The target is a bacterial helix-hairpin-helix DNA-binding motif class 1 domain-containing protein: MQWIKHLFAAALLSVSLLAGAAEPTDAKINLNTATAAELTQLNGIGKAKAEAIVLFRKQQGGFKSVDELTQIKGIGAAIVDKNRARLTLE

The starting binder is a nanobody (VHH): QLQLVESGGGLVQAGGSMRLSCAASRNIDNDFVGWHRQAPGKQRELVAKIFQRFIRYADSVKGRFTISRDNTKNTVYLQMNSLKVEDTAVYYCAAFVYAEKKDYWGQGTQVTVSS

Folding the sequences together gives this model.
């Protein structure tokens, strides 16, 4: 009984971790606090775009919506949509 | 070091127009660039700022002033229309350089609006 509970718990955690490896349940990237290095993990966001995001955030006191990313050159609606599930503002 | 040189200031009658230019010593496409102004006895205030596609204006100048950028000339402009006496100030160009975490300022250009 007790070893079966540990087996099921471990299996459930393993399945969650495997699904999480490809699922957006990985830690979301906070657009308002993430470092430039963290932002480069986003689809279509390289070093230059990540630095532009951090600069925009600093000068504006944060993002008010994820869609404000389109103010940055080279970030269009398609890039925003591809990353939306991984982003949070808090 | 980034250098910013303002030009285009002078004397203009109320209701008139004037264009200020801010020439940068290098490419500023990835810098936040803005115009600030300081009237006698007042604190320096933001007038307009531009970063890539983003533009923001102070409420007091919306609809009258337009900021723009010519990246081929490393120059930011401030078109000022329908000028009022209260627009009289020294206008400063400023840029924030992210890589250096530093603001750079020009020496300013005087704009005087006479009634």
């Amino acid at each position: 009984m007790q070893w079966i509970k540990h087996l099921f718990a471990a299996a459930l955690l393993s399945v969650s971790l495997l699904a999480g490896a490809a699922e957006p349940t990985d830690a979301k990237i906070n657009l308002n606090t993430a470092t430039a290095a963290e932002l480069t993990q986003l689809n279509g966001i390289g070093k230059a775009k990540a630095e532009a995001i951090v600069l925009f955030r600093k000068q504006q006191g944060g993002f008010k919506s994820v869609d404000e990313l389109t103010q940055i050159k080279g970030i269009g609606a398609a890039i925003v949509d591809k990353n939306r599930a991984r982003l949070t503002l808090e | 070091q980034l250098q910013l040189v303002e030009s285009g200031g002078g004397l203009v009658q109320a209701g008139g127009s004037m264009r200020l230019s801010c020439a940068a010593s290098r490419n500023i496409d990835n810098d936040f660039v803005g115009w600030h102004r300081q009237a006698p006895g007042k604190q320096r205030e933001l007038v307009a700022k531009i970063f890539q596609r983003f533009i923001r204006y102070a409420d007091s100048v919306k609809g009258r002033f337009t900021i723009s950028r010519d990246n081929t000339k490393n120059t930011v402009y401030l078109q000022m229309n329908s000028l009022k006496v209260e627009d009289t100030a020294v206008y400063y160009c400023a840029a924030f350089v992210y890589a250096e975490k530093k603001d750079y300022w020009g020496q300013g250009t005087q704009v005087t609006v006479s009634s």

Numbering runs sequentially along each chain, without an antibody scheme. The site centres on the target's helical stretch E51 to Q60 and its helix end and loop at T70 to I75. Each mutation alters the baseline, the best binder so far. All structures, and all verdicts on whether binding rises, falls or holds, are computed rather than measured.

## R53W

In CDR2, R53 hydrogen-bonds to the backbone of target T70 and I75, rests against Q71, and bonds with Q71 backbone to backbone. In what direction, if any, would R53W move binding?

Prediction: Downward. No reliable pose emerges. Bulky tryptophan probably cannot replace arginine's hydrogen bonds.

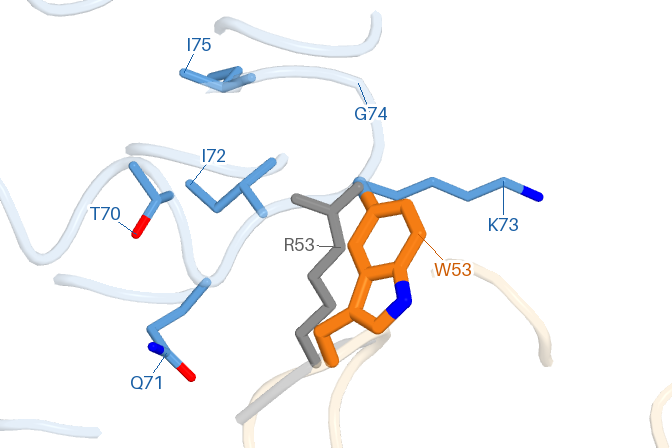
R53W beside target T70 to I75, with the old side chain gray, the new one orange and target residues blue. Dashes in these pictures mark polar contacts in a single prediction; a bond that most other predictions lack is treated as absent in the text.

## Y98R

Y98, in CDR3, lies against target E51, V54 and L55. Is there any binding benefit from Y98R?

Prediction: None; it is a liability. The binder's placement becomes uncertain. Arginine could pair with E51, but may fit this partly nonpolar surface poorly.

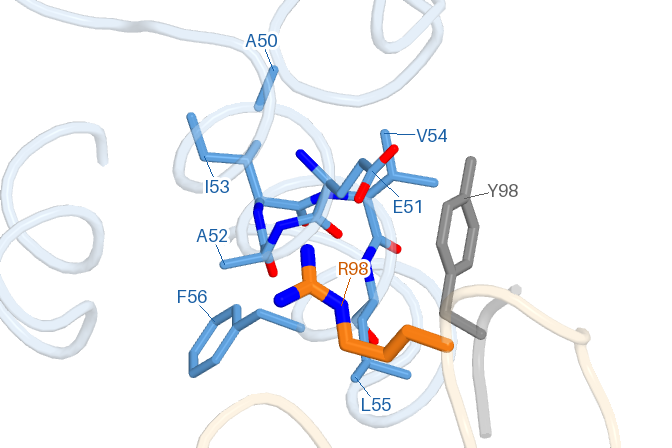
Y98R overlaid on the baseline pose, with target A50 to F56.

## F51I

F51, in CDR2, touches target A52, L55 and F56. Does the F51I variant bind more tightly than the baseline?

Prediction: No, less tightly. There is no dependable pose to inspect. Isoleucine is also hydrophobic, so the ring's size and shape likely matter.

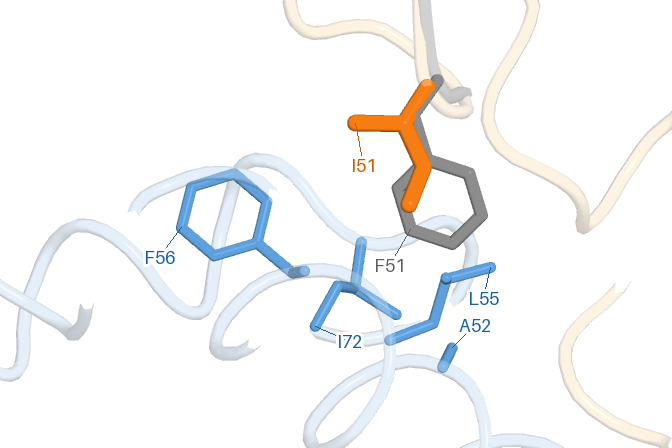
F51I overlaid on the baseline pose, with target A52, L55, F56 and I72.

## K101E

K101, in CDR3, has no consistent target contact. Is binding better after K101E, or not?

Prediction: Better, yes. E101 forms a salt bridge with target K58, while binder Q52 loses touch with target I72. Reversing the charge plausibly turns repulsion into attraction. K101E joins the baseline.

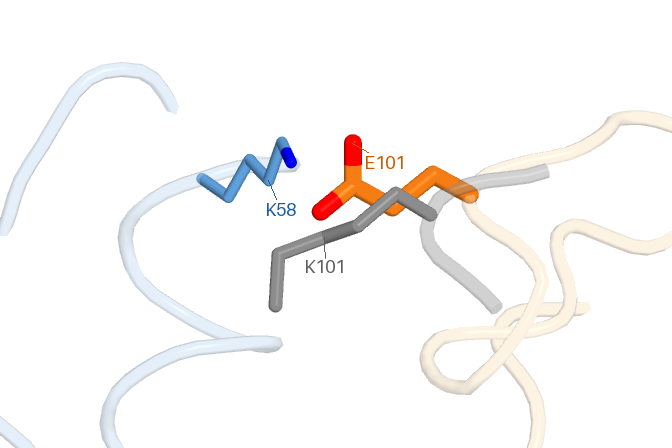
K101E with target K58.

## F96N

F96, in CDR3, sits against target L55 and Q59. Which way, if any, would F96N move binding?

Prediction: Sharply upward. N96 keeps only Q59. Binder F32 gains contact with target Q60, and binder E100 gains a backbone hydrogen bond to target K58. Binder Y98 leaves L55, and the E101 salt bridge lapses. A smaller, polar residue may let the loop settle better. F96N is carried forward.

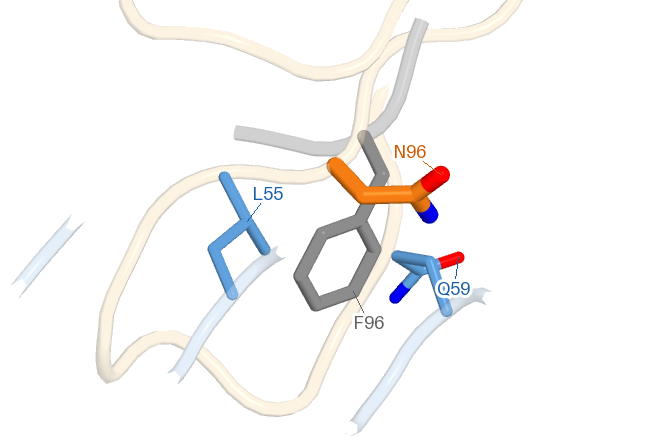
F96N with target L55 and Q59.

## D29E

D29, in CDR1, makes no lasting contact with the target. Does D29E bring any binding benefit?

Prediction: No real benefit or harm. The longer E29 forms a salt bridge with target K73, perhaps too exposed to water to add much. The baseline keeps D29.

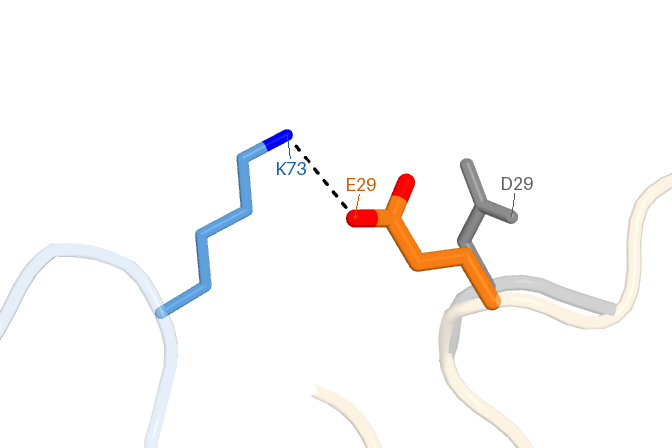
D29E with target K73.

## F32N

F32, in CDR1, nestles against target L55, F56, Q59 and Q60. Does the F32N variant bind more tightly than the baseline?

Prediction: No, far less tightly. The binder cannot be placed reliably. Small, polar asparagine probably fails to cover the hydrophobic L55 and F56.

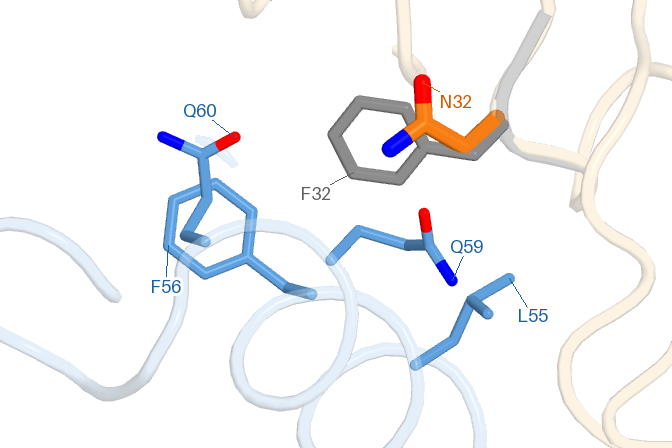
F32N overlaid on the baseline pose, with target L55, F56, Q59 and Q60.

## Y98W

Y98 now touches target E51 and V54. Is binding better after Y98W, or not?

Prediction: It is much worse. W98 keeps both contacts and adds target A36 and L55. More contact need not mean a better fit, and the larger ring may crowd the helix.

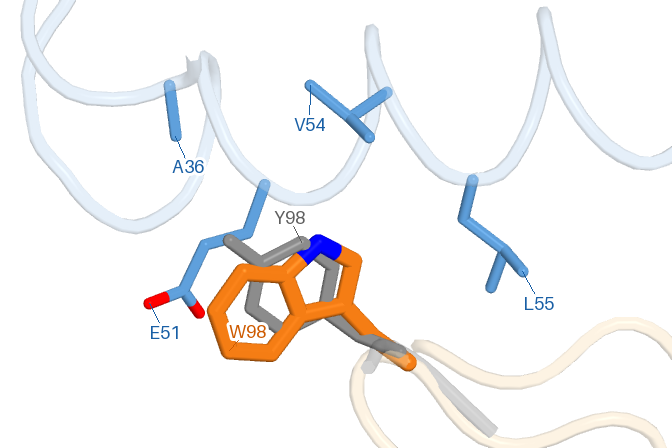
Y98W with target A36, E51, V54 and L55.

## R53G

R53 reaches the backbone of target T70 and I75 and also engages Q71. In what direction, if any, would R53G move binding?

Prediction: Steeply downward. Only the bond between its backbone and Q71's survives. Losing the side chain's contacts is the likely cause, perhaps compounded by glycine's flexibility.

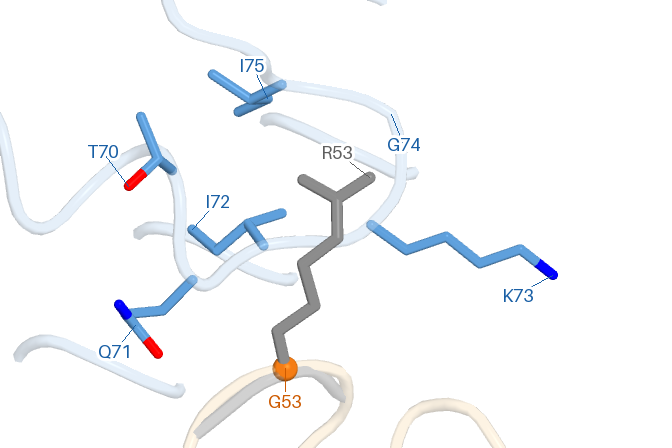
R53G with target T70 to I75.

## D103T

D103, in CDR3, has no regular partner on the target. Is there any binding benefit from D103T?

Prediction: Yes, a benefit. T103 has no partner either, but binder E101 regains its salt bridge with target K58. Backbone-mediated hydrogen bonds from binder K49 to target Q59 and binder E100 to K58 disappear. The effect seems indirect, possibly through loop shape or charge. D103T enters the baseline.

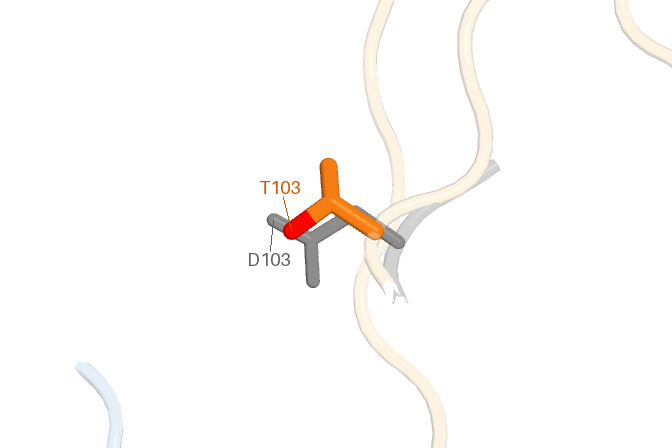
D103T, with no target residue near enough to draw.

## V97T

V97, in CDR3, only grazes target L55. Does the V97T variant bind more tightly than the baseline?

Prediction: No, about as tightly. The similarly shaped T97 also just brushes L55, so its hydroxyl probably matters little. V97 stays.

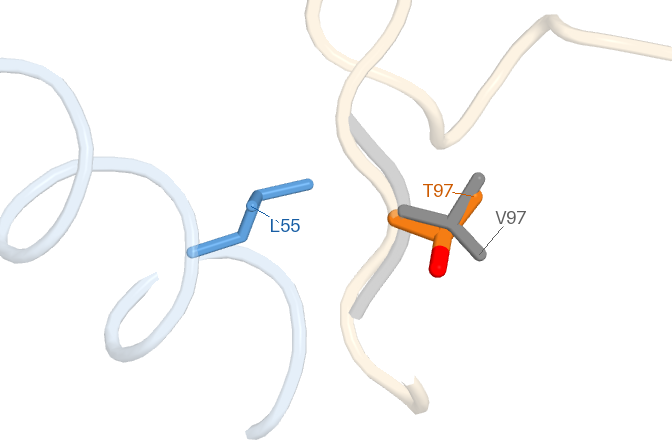
V97T with target L55.

## R53N

R53 still bonds to the backbone of target T70, Q71 and I75. Is binding better after R53N, or not?

Prediction: Not better; essentially unchanged. N53 loses I75 but retains the T70 bond and both Q71 interactions, while binder R56 approaches the like-charged target K64. Hydrogen bonding to the backbone appears to matter more here than positive charge. The baseline keeps R53.

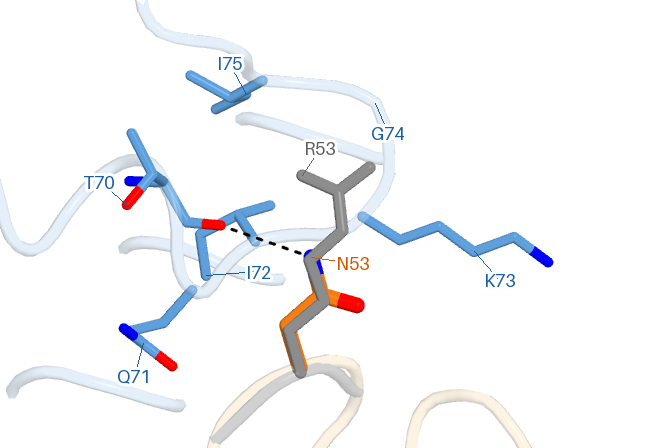
R53N with target T70 to I75.

## Y98H

Y98 rests on target E51 and V54. Which way, if any, would Y98H move binding?

Prediction: Far downward. H98 keeps both and adds target L55. Binder K49 regains its bond to target Q59's backbone, and binder R56 nears target K64. These contacts do not readily explain the loss, though the three replacements together suggest a specific need for tyrosine.

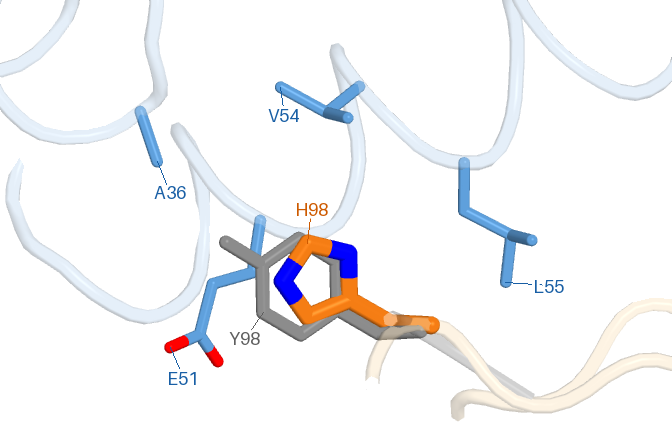
Y98H with target A36, E51, V54 and L55.

## N96L

N96 touches only target Q59. Does N96L offer any binding benefit?

Prediction: None; it is a major liability. L96 keeps Q59, and both it and binder Y98 now meet target L55, as happens with phenylalanine at 96. A hydrophobic residue here may hold CDR3 in a less favorable arrangement.

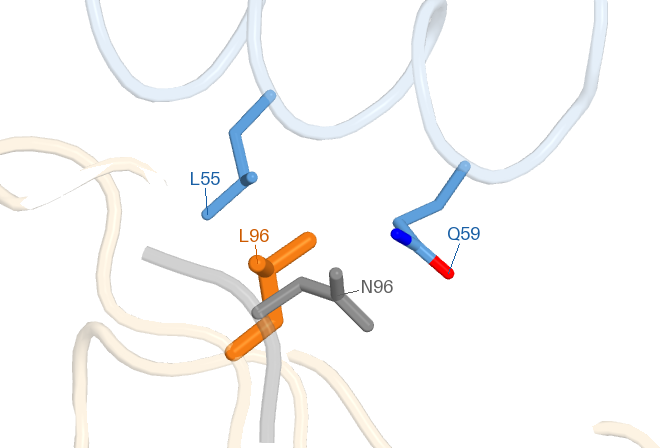
N96L with target L55 and Q59.

## R53I

R53 hydrogen-bonds to target T70, Q71 and I75. Does the R53I variant bind more tightly than the baseline?

Prediction: No, less tightly. I53 leans on Q71 but makes none of those bonds, which supports the inference that this position needs a suitably shaped hydrogen-bond donor.

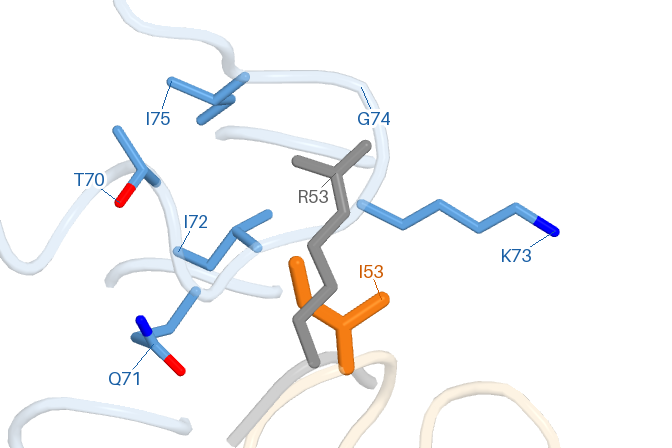
R53I with target T70 to I75.

## F54H

F54, in CDR2, presses against target F56, Q60 and Q71. Is binding better after F54H, or not?

Prediction: It is far worse. H54 keeps all three contacts and adds a hydrogen bond to Q60. That bond probably cannot repay the cost of burying a more polar ring beside F56.

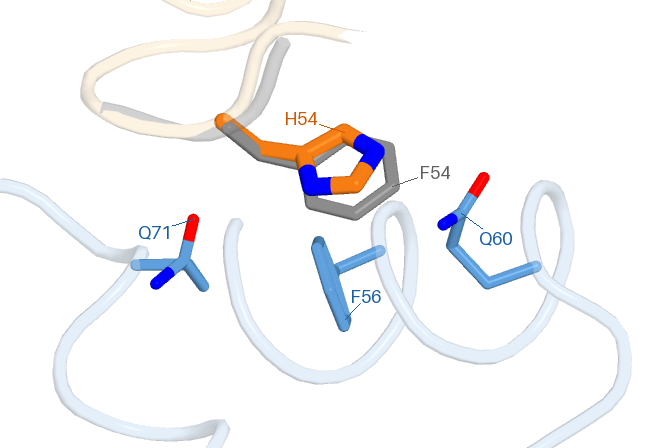
F54H with target F56, Q60 and Q71.

## What this target wants

The best design carries F96N, K101E and D103T, and is predicted to bind far better than the start: QLQLVESGGGLVQAGGSMRLSCAASRNIDNDFVGWHRQAPGKQRELVAKIFQRFIRYADSVKGRFTISRDNTKNTVYLQMNSLKVEDTAVYYCAANVYAEEKTYWGQGTQVTVSS

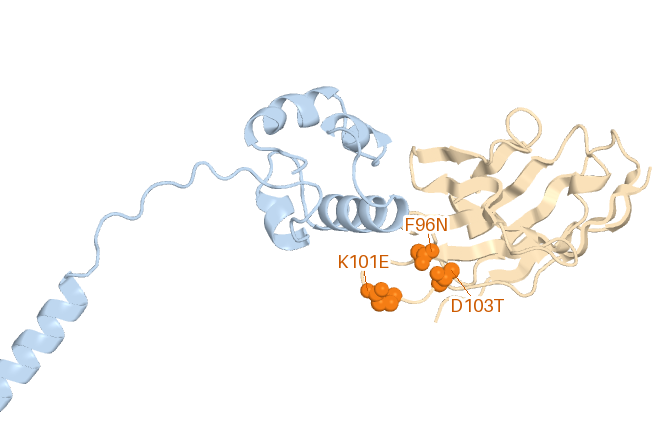
The final complex, with the target pale blue, the binder pale orange and the mutated side chains as orange spheres.

The predictions favor phenylalanines at binder positions 32, 51 and 54, covering the hydrophobic patch around target L55 and F56, and tyrosine at 98 against target E51 and V54. Position 53 does best with arginine or asparagine, donating a hydrogen bond to the backbone of target T70. In CDR3, they favor small, polar asparagine at 96, glutamate at 101 facing target K58, and threonine over aspartate at 103.

They disfavor polar replacements at 32 or 54, isoleucine at 51, hydrophobic bulk at 96, tryptophan, glycine or isoleucine at 53, and even other aromatic rings at 98. An extra contact, hydrogen bond or salt bridge does not by itself ensure better predicted binding.